The target was a phospholipase A2 domain-containing protein from Microvirga.

Target sequence: MFHGNWCGAGDADRASPIDALDRACRAHDLCYERHGRGACLCDKAILETTATLVKSPEVPEAVRSKAATVNSLFSAALCTETAKIPR

Starting minibinder sequence: MRKLKEFLKKAKRFQRILPRILEQFENGGNKEEAEEIKSAFKKYEKIMREAEELLKSGSDEEAIIKLLEKASEELRRLI

Computed backbone of the complex, before any changes:
């Protein structure tokens, strides 16, 4: 697990997120469940949130550094514009 | 093709910071996780080299996009 209960590979038993970065990862994981893996709206959301976290002085520096890593990773990932909500 | 070239330029910058990202995982004290990340980065870099070669050879945009989607999945597995 890269960070917390939601930032990383595998099943996190849906435990409570430990901080703001972990909350962003949870929102992203749940977004993929709803909209499909790789959905651009999901990736755009975590990019925006992690960019804010990087600049937030109230967030511990270690967490800001990991937020920058998450932001860089999804900036380099090609997302899918055609993901559709299942009916 | 212009947006595809801009994406590849951005991906090259990301590739330069991969050693720092791997260090982050190693400093977390989980050697097994660090080896998995290293393996994923290696696959990602190989696929990205293939995409660059297709771009240089003038291959169809669809073929290049398919490789980029494959490379992107290697990154998504990590987070």

All structures and effects on binding were computational predictions, and none was measured.

The first mutant, Ile21Asn with Arg76Asn, was predicted to bind less tightly than the starting design, which remained the reference. Binder Ile21 had rested against target Thr69, whereas Asn21 hydrogen-bonded to target Ser72. In helix 3, Arg76 had formed a salt bridge with target Asp43 and hydrogen bonds to Tyr32 and the Leu78 backbone. The shorter Asn76 only grazed the target. Either replacement could have been responsible.

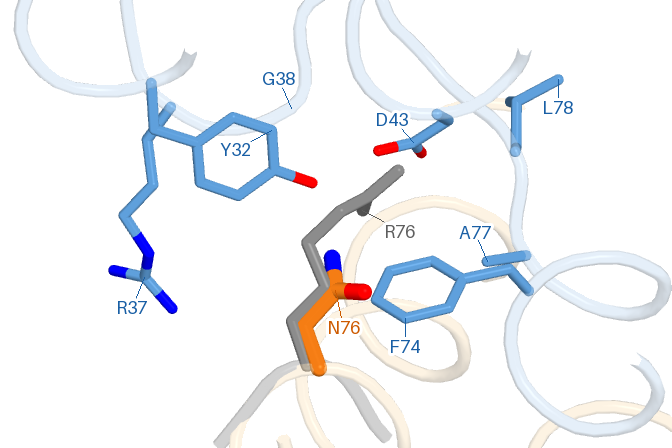
Arg76Asn near target Tyr32, Asp43 and Leu78, with the old side chain gray, the new one orange and target residues blue. Here and below, any dashes link polar atoms that lie close in one sampled model; the description keeps to bonds found in a majority of the models.

As a result of Arg76Gln, predicted affinity was gained. Gln76 gave up arginine's salt bridge but hydrogen-bonded to target Asp43 and lay against Phe74 and Ala77. One methylene longer than asparagine, glutamine apparently reached the aspartate while fitting its nonpolar neighbours. Although binder Glu73 also lost its salt bridge to target Arg37, this mutant became the reference.

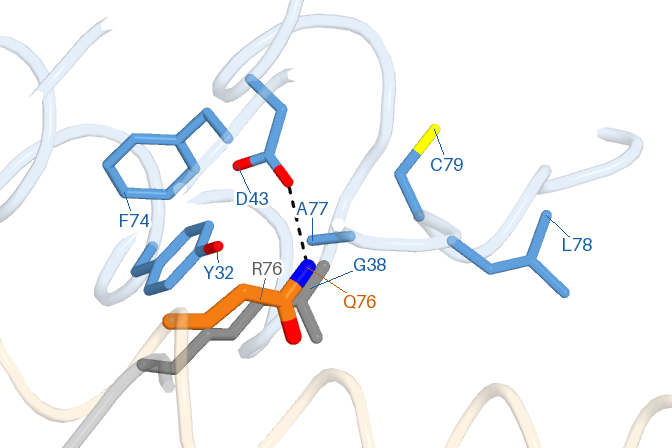
Arg76Gln with target Asp43, Phe74 and Ala77.

The computed affinity of Lys10His with Gln24Met came out behind the reference. Both lay in helix 1, where Lys10 had only brushed target Ser75 and His10 found no lasting contact. Met24 touched target Phe2, Ser65, Lys66 and Thr69 but lacked glutamine's hydrogen bonds to Ser65 and Thr69, suggesting that nonpolar contact was a poor substitute beside these hydroxyls.

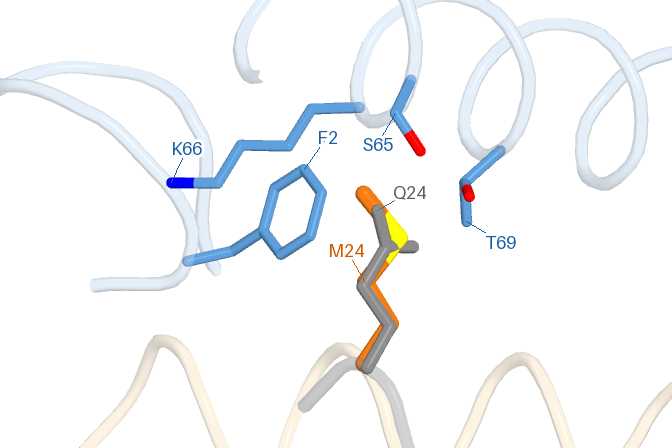
Gln24Met with target Phe2, Ser65, Lys66 and Thr69.

For Lys10Asn with Phe25Leu, the prediction was a probable loss in affinity. Asn10 skimmed target Ser75 as lysine had. Leu25 still met target Phe2, but without an aromatic ring, and binder Gln24 lost its hydrogen bond to target Thr69. The smaller side chain may have fitted less well, though it was not tested separately.

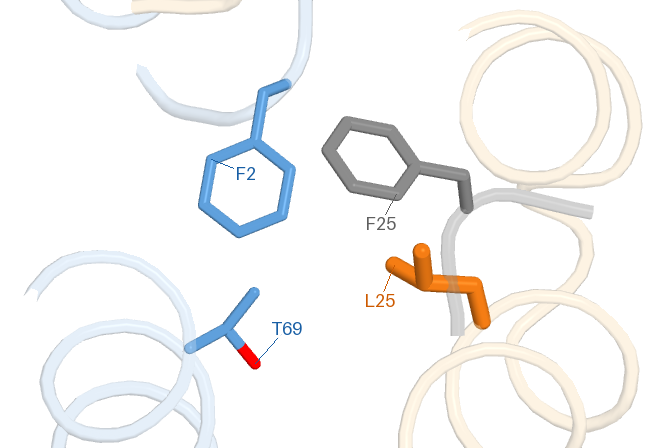
Phe25Leu with target Phe2 and Thr69.

Taken alone, Arg77Phe was expected to bind less tightly than the reference. Binder Arg77, in helix 3, had lightly touched the target loop from Gly8 to Gly10, while Phe77 leaned on target Arg37 instead. Aromatic rings can pair well with arginine, but this contact seemingly did not repay the loss of a flexible, charged side chain.

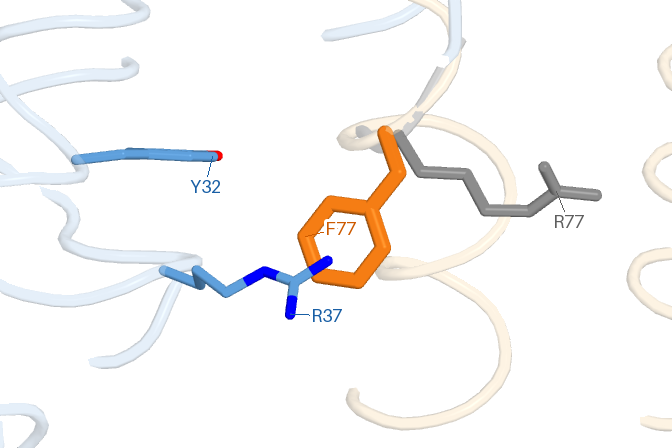
Arg77Phe with target Tyr32 and Arg37.

With Leu68Arg, much predicted affinity was lost. Both side chains contacted target Leu78 from helix 3, although neighbouring binder Glu69 no longer did so. The contacts hardly explained so large an effect. A charged group may have suited this nonpolar spot poorly or disturbed the binder's own packing.

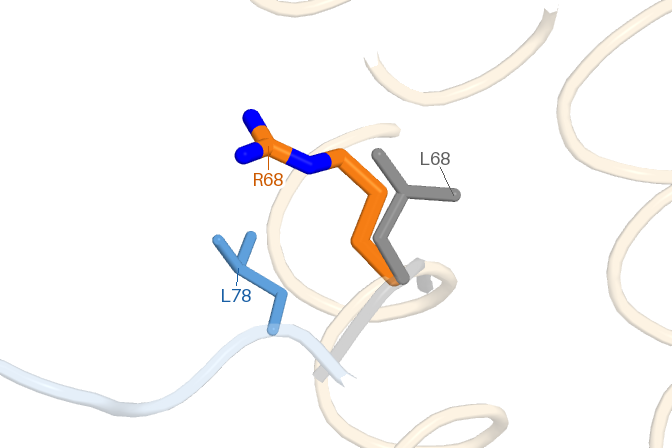
Leu68Arg with target Leu78.

The modelled affinity of Arg77Tyr fell behind the reference. Like phenylalanine, tyrosine exchanged the light contact with target Gly8 to Gly10 for contact with Arg37. Binder Glu69 also reached target Thr80. Adding a hydroxyl thus did not appear to make a ring preferable to arginine here.

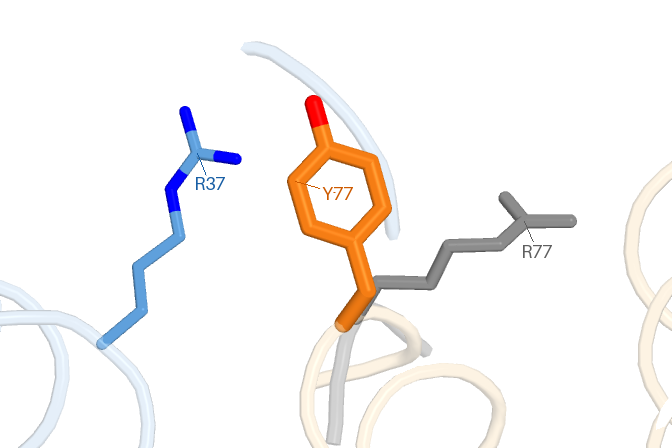
Arg77Tyr with target Arg37.

The prediction for Glu45Phe with Glu69Tyr was no real difference, and the reference was kept. Position 45, in helix 2, made no sustained target contact with either side chain. Tyr69, in helix 3, retained glutamate's contact with target Leu78 and extended to Thr80. Both replacements might have been neutral, or their effects might have cancelled.

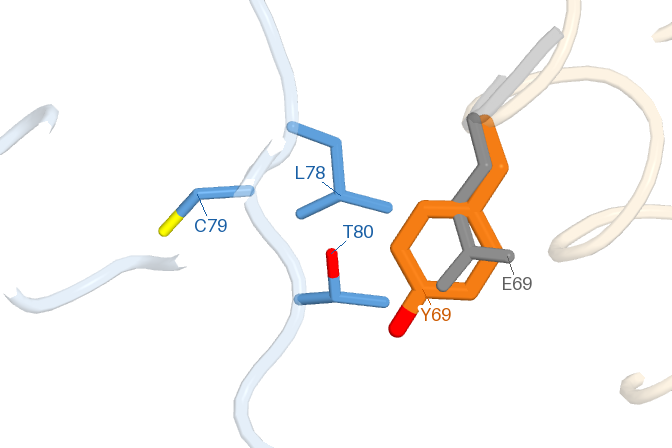
Glu69Tyr with target Leu78, Cys79 and Thr80.

The mutant carrying Leu68Ile and Gln76Asp was expected to bind far less tightly than the reference. Ile68 still touched target Leu78. Asp76, however, lost glutamine's contacts and brought a negative charge close to target Asp43. Backbone hydrogen bonds from binder Leu78 and Ile79 to target Ala9 and Gly8, respectively, also disappeared. Repulsion was a plausible cause, but the replacement at 68 could have contributed.

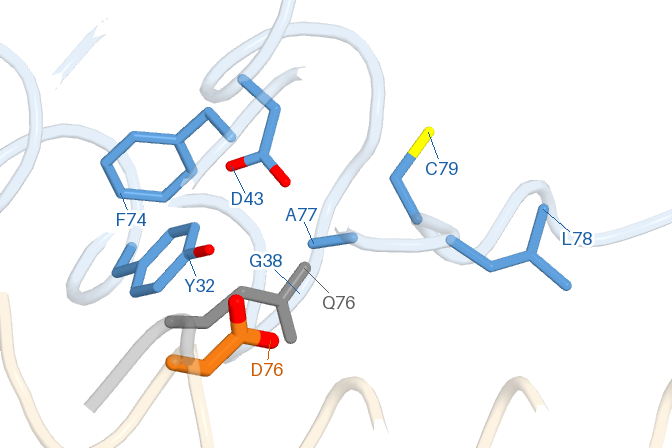
Gln76Asp with target Asp43, Phe74 and Ala77.

Glu69Tyr by itself brought a gain in predicted affinity and joined Arg76Gln in the reference. The ring probably offered target Leu78 a better nonpolar partner than glutamate had. Binder Leu68 drew back from that leucine, while Gln24 gained contact with target Phe2 and Lys66. In hindsight, Glu45Phe had probably offset the benefit of tyrosine.

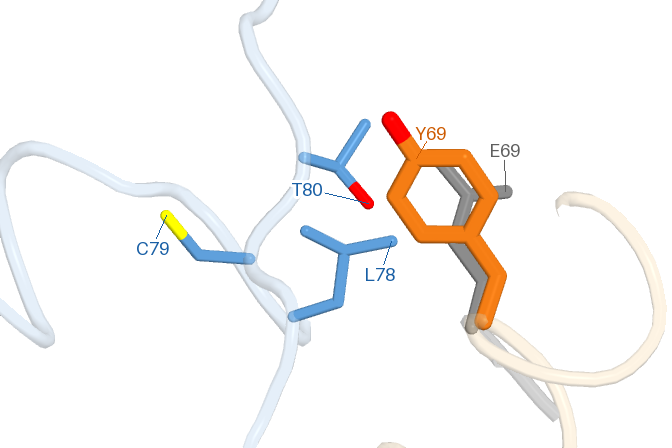
Glu69Tyr with target Leu78, Cys79 and Thr80.

The computed affinity of Gln24Glu with Gly28Ser came out ahead, and both replacements entered the reference. Glu24 preserved glutamine's contacts, including the hydrogen bonds to target Ser65 and Thr69, and added one to the Lys66 backbone. Its charge may also have complemented that lysine. Farther along helix 1, Gly28 had scarcely reached target Met1 and Phe2, whereas Ser28 sat against Phe2 and hydrogen-bonded to Lys66. Their separate contributions were unresolved.

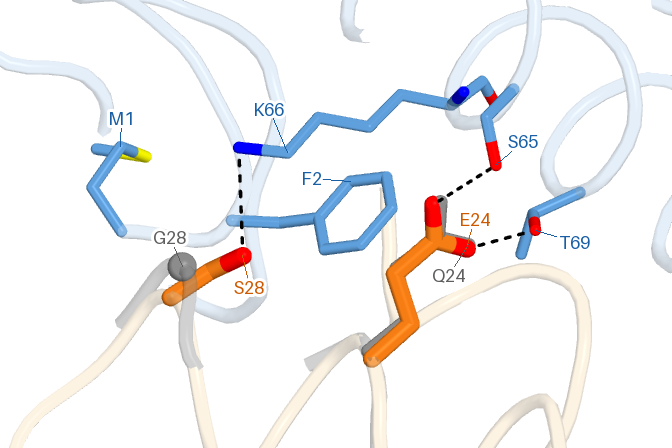
Gln24Glu and Gly28Ser with target Phe2, Ser65, Lys66 and Thr69.

For Lys10Arg, the prediction was little or no change, so the reference stood. Binder Lys10 had no persistent target contact in this background, and Arg10 merely brushed target Ser75. This was consistent with a charge-preserving replacement at the edge of the interface.

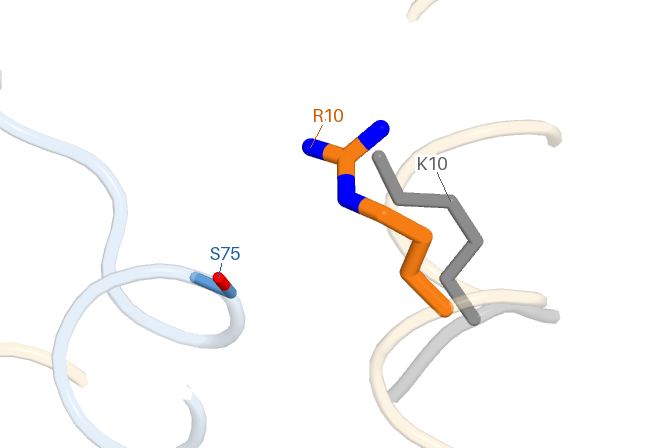
Lys10Arg with target Ser75.

Together, Phe7Val and Ile65Gln were expected to bind much less tightly than the reference. From helix 1, Phe7 had covered target Ala76, Ala77 and Leu78, but the smaller valine reached only Leu78. Position 65, in helix 3, grazed that leucine before and after. Lost nonpolar coverage was a likely cause, although polar Gln65 might also have unsettled the binder's fold.

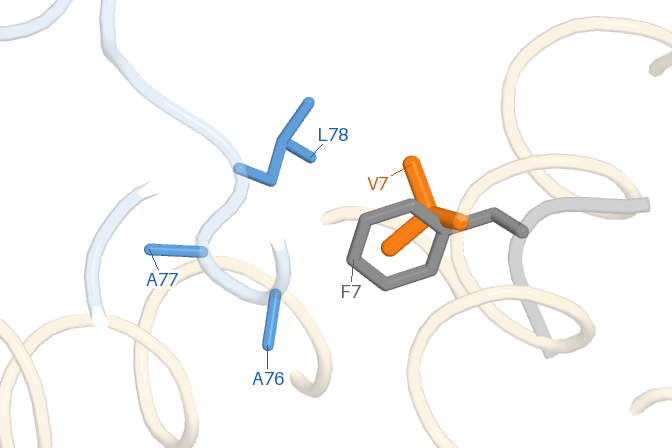
Phe7Val with target Ala76, Ala77 and Leu78.

As a result of Glu36Leu, predicted affinity was lost. Binder Glu36, in helix 2, had made only a glancing contact with target Ala9, and leucine had no stable target partner. Nearby binder Glu33 actually gained contacts, so the interface gave no clear explanation.

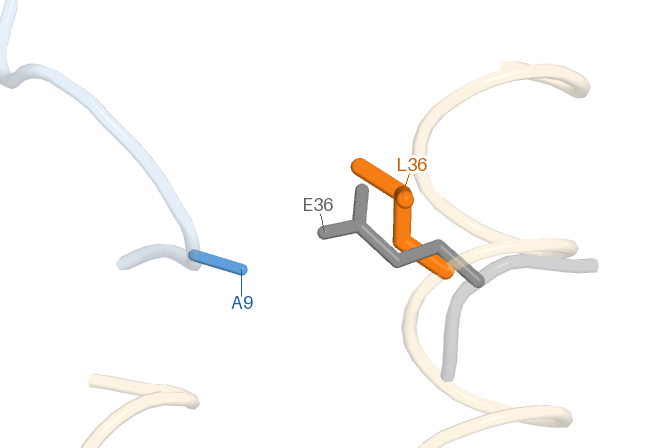
Glu36Leu with target Ala9.

The modelled affinity of Glu33Ala with Leu68Val came out far behind the reference. Alanine, in helix 2, could not make glutamate's hydrogen bond to the backbone of target Met1. Val68 gained contact with target Leu78, but binder Glu24 and Phe25 lost some of their packing against the target. Either the missing hydrogen bond or valine's poorer fit to a helix could have mattered.

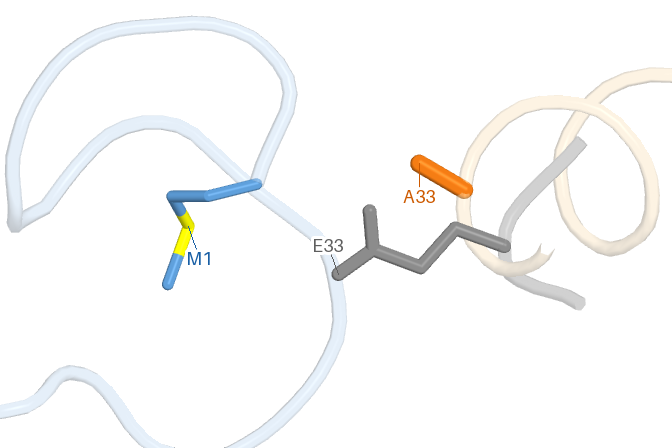
Glu33Ala with target Met1.

The prediction for Lys10Arg with Asn30Ser was essentially unchanged affinity, and neither replacement was kept. Binder position 10 and loop position 30 had no lasting target contact before or after, which probably explained their tolerance of these mild changes.

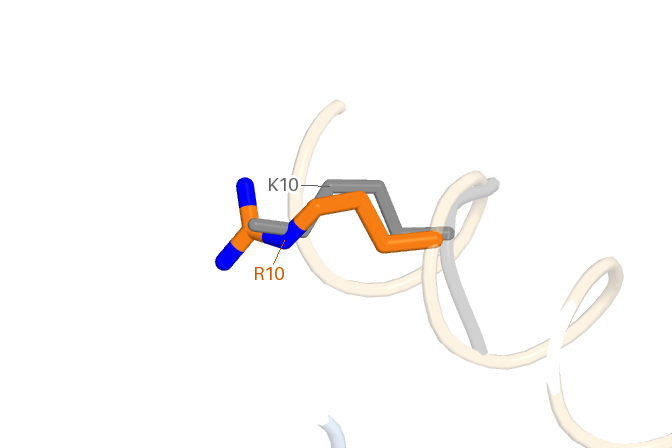
Lys10Arg, with no target residue close enough to be drawn.

The best design carried Gln24Glu, Gly28Ser, Glu69Tyr and Arg76Gln. It had a confidently modelled interface and was predicted to bind far better than the starting design.

Final sequence: MRKLKEFLKKAKRFQRILPRILEEFENSGNKEEAEEIKSAFKKYEKIMREAEELLKSGSDEEAIIKLLYKASEELQRLI

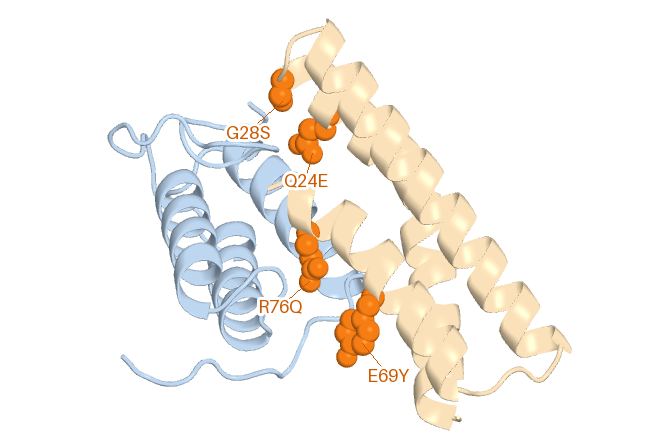
The final complex, with the target pale blue, the binder pale orange and the side chains that differ from the start as orange spheres.

Overall, the predictions favored broad nonpolar coverage with well-placed hydrogen bonds. Binder Phe7, Phe14, Leu75 and Tyr69 covered target residues between Ser72 and Leu78, while binder Ile21 met target Thr69, and binder Phe25 and Ile79 met target Phe2 and Leu73. Binder Ser72 hydrogen-bonded to the backbone of target Leu78, and the binder's C-terminal backbone bonded to target Gly8 and Ala9. Several of these positions were never varied. Among polar side chains, the predictions favored neutral glutamine at 76 facing target Asp43, and glutamate at 24 together with serine at 28 around target Ser65, Lys66 and Thr69.

They disfavored arginine at binder position 68, where every mutant lacking leucine fared much worse, as well as aromatic rings at 77 and leucine at 36. On the less certain evidence of paired replacements, they also argued against an acid facing target Asp43, smaller side chains at binder positions 7 and 25, and removal of the hydrogen-bonding groups at 24 and 33.